Designing an antibody against a NepR domain protein

A charged helical surface poses a chemical problem: its side chains are comfortable in water, and a binder must make up for the water it displaces. The site considered here, on an anti-sigma factor NepR domain-containing protein from Pseudomonadota, mixes acidic and basic residues with small nonpolar patches.

The target sequence is: MGQIDPHVYIQQVARRMADPAALQDRKEIETMLDEVEYLYDILDPEMQDGVEQLIAQLRARLEKAV

The starting antibody Fv is: VH: EVQLVESGGGLVQPGGSLRLSCAASGFTFGDYYMHWVRQSPGKGLEWVARIYVPDGIPRYADSVKGRFTISADTSKNTAYLQMNSLRAEDTAIYYCSRTNISRPGGLDYWGQGTLVTVSS VL: DIQMTQSPILLSASVGDRVTITCRASQDIYRYLAWYQQRTNGSPRLLIYSATKLQSGVPSRFSGSRSGTDFTLTISSLQPEDIADYYCQQDRGDPWTFGAGTKVEIK

The predicted pose of the binder on its target:
Amino acid sequence: MGQIDPHVYIQQVARRMADPAALQDRKEIETMLDEVEYLYDILDPEMQDGVEQLIAQLRARLEKAV
Amino acid sequence: EVQLVESGGGLVQPGGSLRLSCAASGFTFGDYYMHWVRQSPGKGLEWVARIYVPDGIPRYADSVKGRFTISADTSKNTAYLQMNSLRAEDTAIYYCSRTNISRPGGLDYWGQGTLVTVSS
Amino acid sequence: DIQMTQSPILLSASVGDRVTITCRASQDIYRYLAWYQQRTNGSPRLLIYSATKLQSGVPSRFSGSRSGTDFTLTISSLQPEDIADYYCQQDRGDPWTFGAGTKVEIK
Repeated sequence: MGQIDPHVYIQQVARRMADPAALQDRKEIETMLDEVEYLYDILDPEMQDGVEQLIAQLRARLEKAV
Repeated sequence: EVQLVESGGGLVQPGGSLRLSCAASGFTFGDYYMHWVRQSPGKGLEWVARIYVPDGIPRYADSVKGRFTISADTSKNTAYLQMNSLRAEDTAIYYCSRTNISRPGGLDYWGQGTLVTVSS
Repeated sequence: DIQMTQSPILLSASVGDRVTITCRASQDIYRYLAWYQQRTNGSPRLLIYSATKLQSGVPSRFSGSRSGTDFTLTISSLQPEDIADYYCQQDRGDPWTFGAGTKVEIK
């Protein structure tokens, strides 16, 4: 994760979450969650609320994943 | 005012069945996961199952998978736990609880619990 | 499964004491740690979520902290109504798991 701009990565994740057909693979979703969690730990508090919502959406998507 | 009221507990023989109900009120039921958590006589808390209420998608602990079924009836704001093939180790107080889907913050409200005793 | 190792099992303290309960996760759970209080004959009550956030309606003498996989619940000044069992719980991964509990009593 250290080479990726956090804002760019967060936007990429959000774009993929907006497509209901994207993110079918359980391992891919789990990897993405881990990466977003690391970004959450280093982000300014002002950004954390938006990232928390994205994490909640990823966790809900994981419920559907096989 | 949020309320969760469990019912349906009782004494049952090994191999028997029991259906627990969790009547919910005071919140938008479809905004939540609903959970069952049990507490055994040894004072262990154990997560049993959850249901993603919007789509009815269940998840289970391995210890109950294939024997228990969690479901939700959104028209009655009620979650259920159908317990089949009960064993002595299923003896516990069963609590229902909830987590907010969009703002998860732990099991933020718990019912009073209902006692299930599995004994011959 | 993620094991939650909670200590101490029993804590005896006086009214007004600072009380500290610890919980260690067997693997990284990020901030996904909650603390619950359970009084005798009562249901669990959420105190702290996301490791450090105080639940609405919980007295400010309760606080949570995180250092890596080590988590701490602190009661800054123990009150008689704080006699209870306390449990940590992780909600990072399935199955969700709880610590074994800490009984807090007044000596």

All structures and outcomes here are computed, and no affinity measurement backs them. Antibody residues carry H: for the heavy chain or L: for the light chain, while target residues have no prefix. Numbering runs sequentially along each chain. In each round, a script mutates the working design, meaning the best one so far.

What happens when H:Y33G, H:Y52W and H:I101W change all three heavy-chain binding loops together? H:Y33 in CDR-H1 rests against E63, H:Y52 in CDR-H2 lies on A60, and H:I101 in CDR-H3 grazes A56 and A60. By the model, this variant is far less likely to bind, and it is dropped. No reliable bound arrangement emerges. Two bulky tryptophans may crowd the helix while glycine removes support, but their effects cannot be separated.

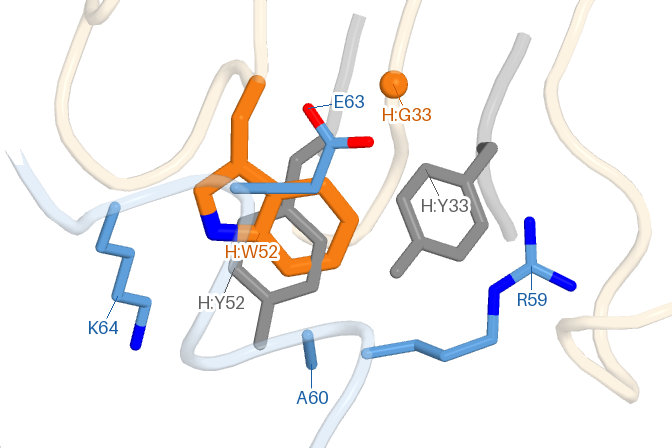
H:Y52W and H:Y33G near R59, A60, E63 and K64, with old side chains gray, new ones orange and target residues blue. Only one of the repeated predictions is pictured each time, with dashes for its possible hydrogen bonds; the description keeps to bonds found in a majority of the models.

Does H:S102N matter, at a CDR-H3 serine that only brushes Q53 and A56? The model finds binding about as likely as before, so serine stays. Asparagine also reaches Q57, but all its contacts remain faint, which probably explains the lack of change.

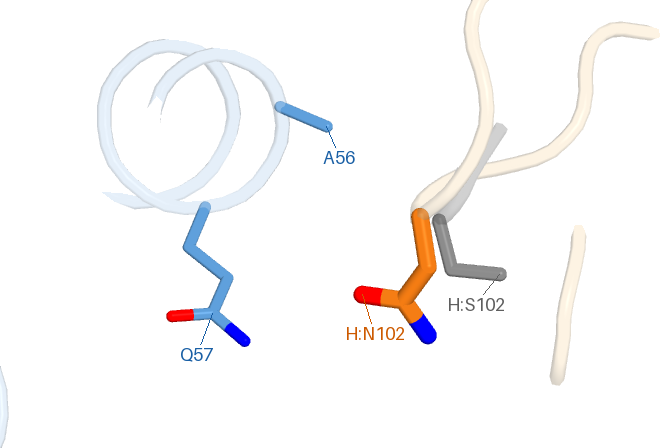
H:S102N beside A56 and Q57.

How does H:R50Q fare, replacing a CDR-H2 arginine that forms a salt bridge with E63? Predicted binding becomes far less likely, and the arginine is retained. The antibody can no longer be placed with confidence. Glutamine can donate hydrogen bonds but is neutral, so the likely cost is the missing charge opposite E63.

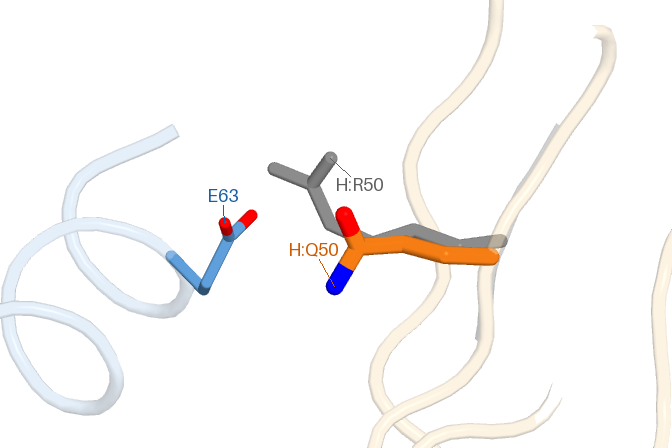
H:R50Q beside E63.

What follows from L:Y30H in CDR-L1, where tyrosine hydrogen-bonds to D34 and leans on E37? The variant is more likely to bind, by the model, and becomes the working design. Histidine preserves both interactions, and L:D91 gains a salt bridge to the target's R59. The smaller polar ring may let the neighboring loops settle more favorably.

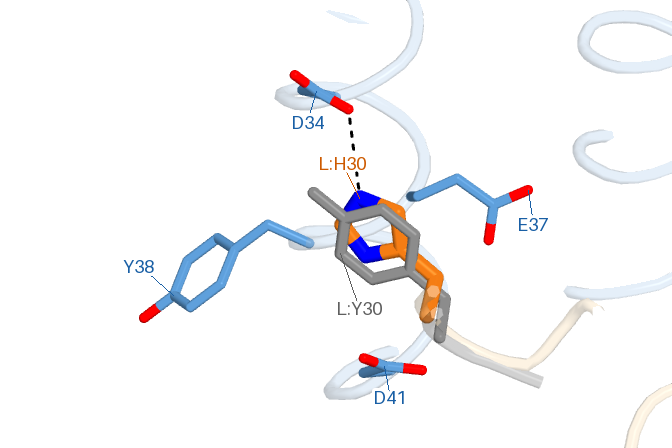
L:Y30H with D34, E37, Y38 and D41.

What comes of combining H:Y52L, L:R31Y and L:R92Y? H:Y52 now touches A60 and E63, L:R31 in CDR-L1 pairs with E37 and lies against Y40, and L:R92 in CDR-L3 pairs with D34. The model rates the combination far less likely to bind, so it is discarded. There is no trustworthy complex to inspect. Removing two positive charges from opposite an acidic patch is a plausible cause, though the leucine may contribute.

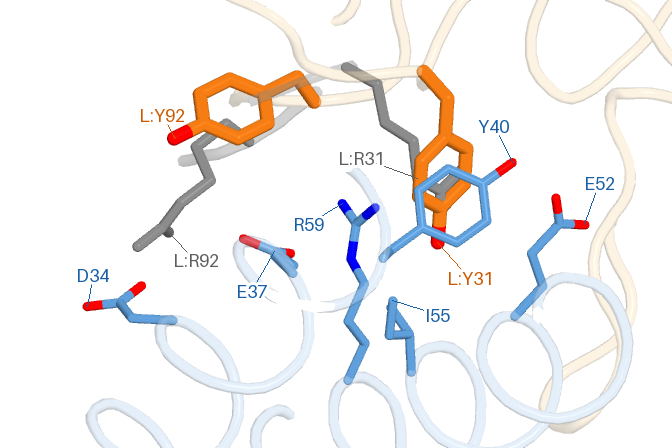
L:R31Y and L:R92Y with D34, E37, Y40, E52, I55 and R59.

What does H:R50G do, removing the side chain that pairs with E63? It leaves the antibody less likely to bind in the model, and is not kept. Glycine makes no lasting contact with the target. H:R59 also loses its hydrogen bond to the E63 backbone, although it no longer sits close to the like-charged R26. The lost salt bridge again seems the main cost.

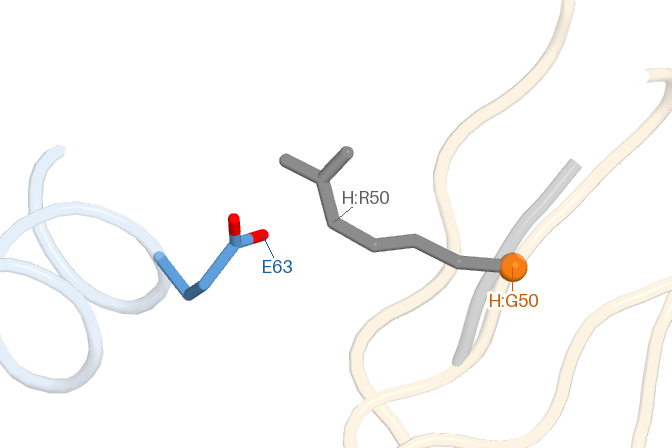
H:R50G beside E63.

How does the design respond to L:R31P, at the arginine that bridges to E37 and rests on Y40? Binding is far less likely by the model's estimate, and the working design stands. Proline still touches Y40, but the salt bridge disappears, as does the hydrogen bond from L:H30 to D34. Heavy-chain contacts move too: H:Y52 trades A60 for K64, and H:P104 trades A56 for E52 and Q53. Losing the charge and constraining the backbone may shift the whole antibody.

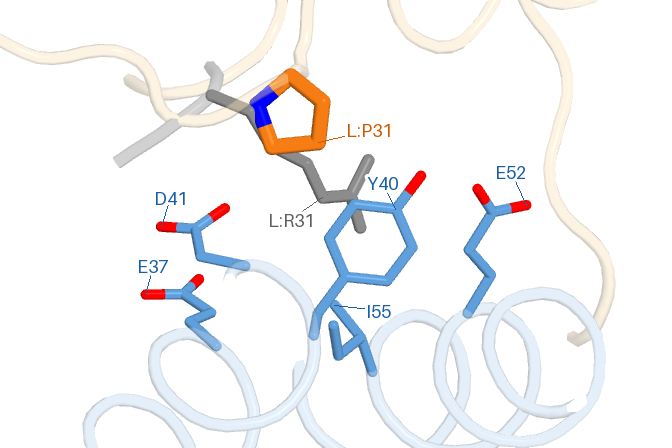
L:R31P with E37, Y40, D41, E52 and I55.

What about H:R50N, which puts a short amide in place of the arginine paired with E63? This variant is predicted to be far less likely to bind and is set aside. It yields no dependable bound structure. Glutamine, glycine and asparagine all lack the positive charge, suggesting that it matters here, but the contacts do not explain why glycine costs least.

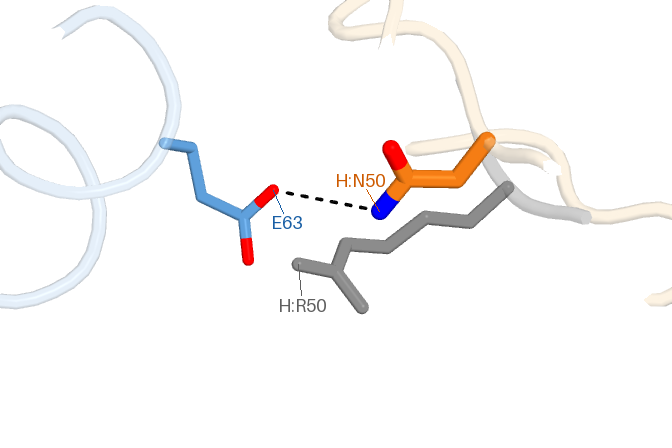
H:R50N beside E63.

Does length matter in L:D91E? This CDR-L3 aspartate holds the target's R59 through a backbone hydrogen bond and a salt bridge. With glutamate, the model judges binding less likely, so aspartate remains. The new residue only skims R59, and H:P104 loses its packing against A56. The charge is unchanged, so the extra methylene probably puts the carboxylate out of position.

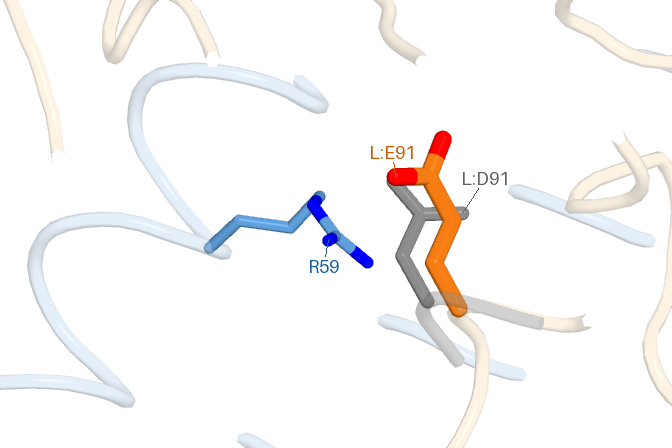
L:D91E beside the target's R59.

Where do H:I57T, H:I101V and L:H30R lead together? H:I57 in CDR-H2 lies against E63 and K64, H:I101 brushes A56 and A60, and L:H30 hydrogen-bonds to D34 while touching E37. The result is less likely to bind, according to the model, and none of them is kept. Threonine retains only K64, valine grazes only A56, and arginine touches E37 without bonding to D34. H:Y52 also leaves E63, and framework residue L:R66 loses its salt bridge to D41. No single mutation can be blamed, but adding positive charge near acids does not guarantee a new pairing.

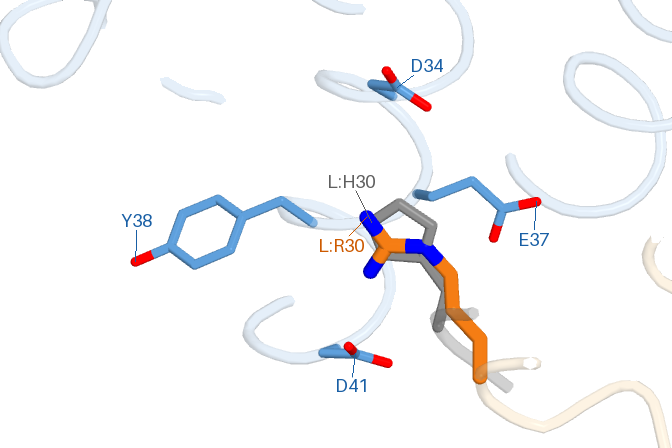
L:H30R with D34, E37, Y38 and D41.

What is the effect of H:S102G, given that the serine now just skims A56? The modelled chance of binding falls, and serine is retained. Glycine has faint contacts with E52, Q53 and A56, while H:Y52 loses E63 and L:D91 loses its salt bridge to R59. A more flexible CDR-H3 may disturb contacts beyond the loop itself.

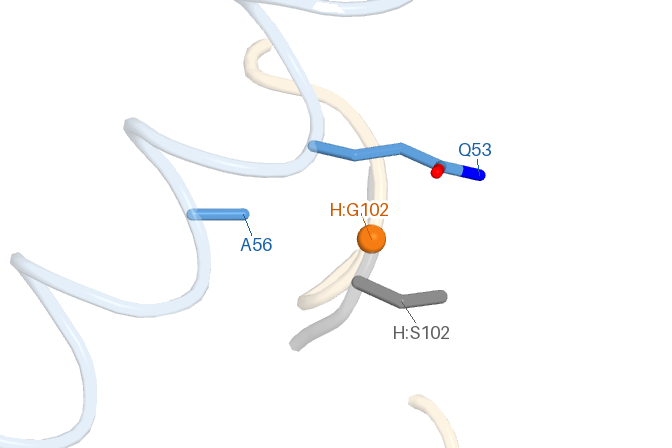
H:S102G beside Q53 and A56.

How does lysine compare with arginine in L:R92K, at the salt bridge to D34? The model makes this variant more likely to bind, and L:R92K joins L:Y30H in the working design. Lysine forms the same bridge, so the contacts do not explain the gain. Its compact charged tip may simply fit more easily.

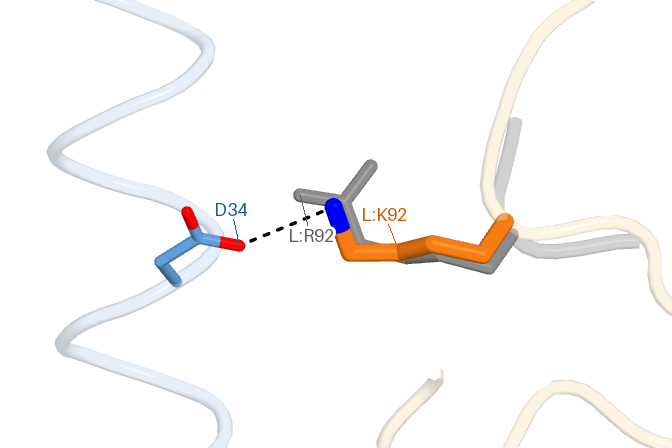
L:R92K beside D34.

What does H:I57T do alone, where isoleucine rests on E63 and K64? By the model, binding becomes less likely, so isoleucine stays. Threonine hardly reaches either residue. Although H:R59 gains a salt bridge to E63, H:Y52 loses its packing there, and H:P104 loses its packing against the target's R59. Glutamate and lysine have nonpolar stems, which isoleucine probably covers better than a smaller, polar residue can.

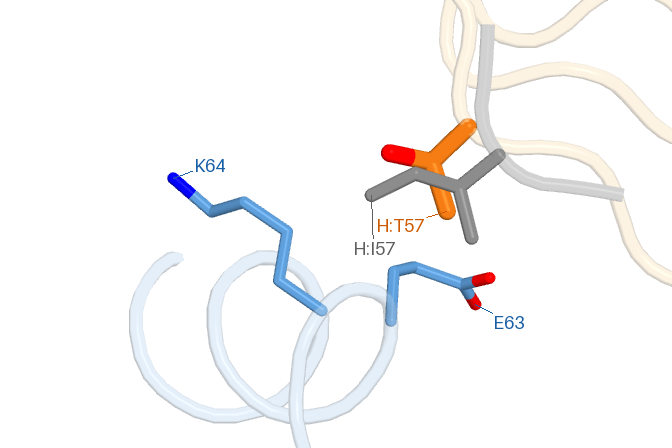
H:I57T beside E63 and K64.

What if H:S102L places a larger, nonpolar side chain where serine grazes A56? The prediction is an antibody less likely to bind, and the mutation is dropped. Leucine only brushes A56 and Q57. H:R59 gains a bridge to E63, but the target's R59 loses its packing with H:P104 and its salt bridge to L:D91. Since asparagine is tolerated while glycine and leucine both cost something, a modest polar side chain may best preserve this loop's shape.

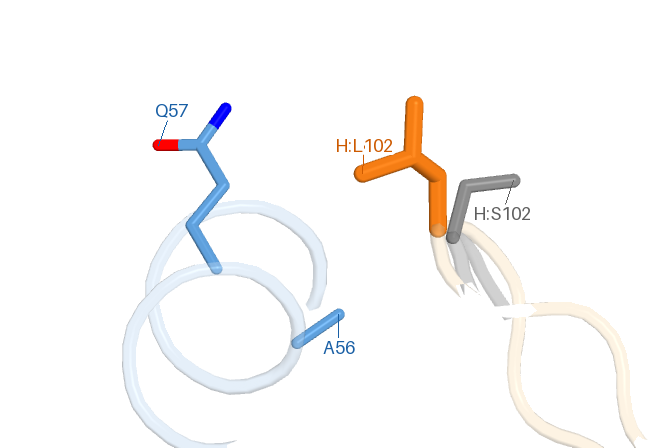
H:S102L beside A56 and Q57.

How do H:Y33I, H:Y52T and H:D55E act together? H:Y33 touches E63, H:Y52 touches A60 and E63, and H:D55 in CDR-H2 now scarcely reaches K64. This variant is more likely to bind, by the model, and all three mutations enter the working design. Isoleucine and threonine both contact E63, while glutamate lies along K64 and forms a salt bridge with it. H:I101 settles against A60 and K64, H:R59 hydrogen-bonds to the A65 backbone, and H:I57 gives up E63. Smaller side chains may let the helix approach as the longer acid reaches its partner, but the credit belongs to the group.

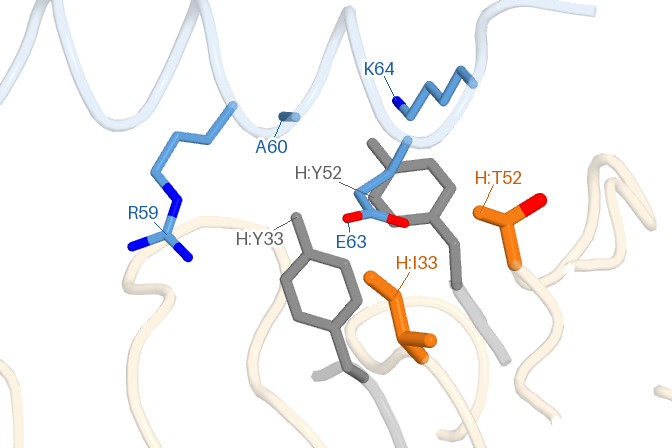
H:Y52T and H:Y33I with R59, A60, E63 and K64.

The best design overall carries H:Y33I, H:Y52T, H:D55E, L:Y30H and L:R92K. The model finds it far more likely to bind than the starting antibody and is confident of its interface.

Its sequence is: VH: EVQLVESGGGLVQPGGSLRLSCAASGFTFGDYIMHWVRQSPGKGLEWVARITVPEGIPRYADSVKGRFTISADTSKNTAYLQMNSLRAEDTAIYYCSRTNISRPGGLDYWGQGTLVTVSS VL: DIQMTQSPILLSASVGDRVTITCRASQDIHRYLAWYQQRTNGSPRLLIYSATKLQSGVPSRFSGSRSGTDFTLTISSLQPEDIADYYCQQDKGDPWTFGAGTKVEIK

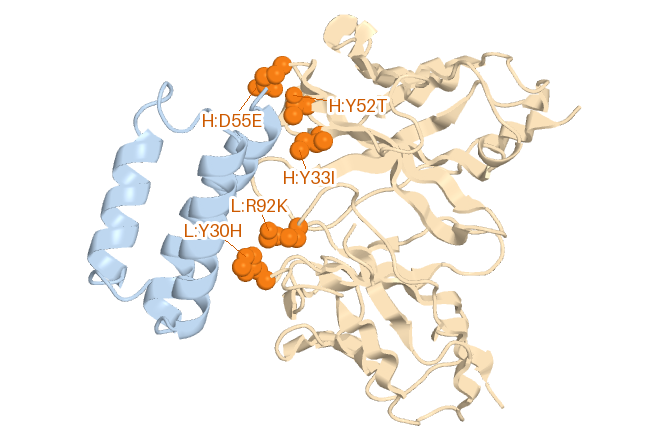
The whole final complex, with the target pale blue, the antibody pale orange and side chains that differ from the start as orange spheres.

For this target, the predictions favor well-placed charge pairs. On the light chain, L:R31 meets E37 and L:K92 meets D34, with lysine preferred to arginine at the latter. L:K53 and L:R66 pair with E52 and D41, though neither is tested by mutation. The short acid L:D91 suits the target's R59, and histidine at L:30 offers a compact hydrogen-bonding partner for D34.

On the heavy chain, the predictions favor a positive H:R50 opposite E63, a nonpolar H:I57 against K64, and a small polar residue at H:102. H:I33, H:T52 and H:E55 are favored as a set around E63 and K64, with H:I101 and H:P104 covering A60 and A56. They argue against neutralizing H:R50, putting proline at L:31, lengthening L:D91, swapping H:I57 for threonine, or placing glycine or leucine at H:102.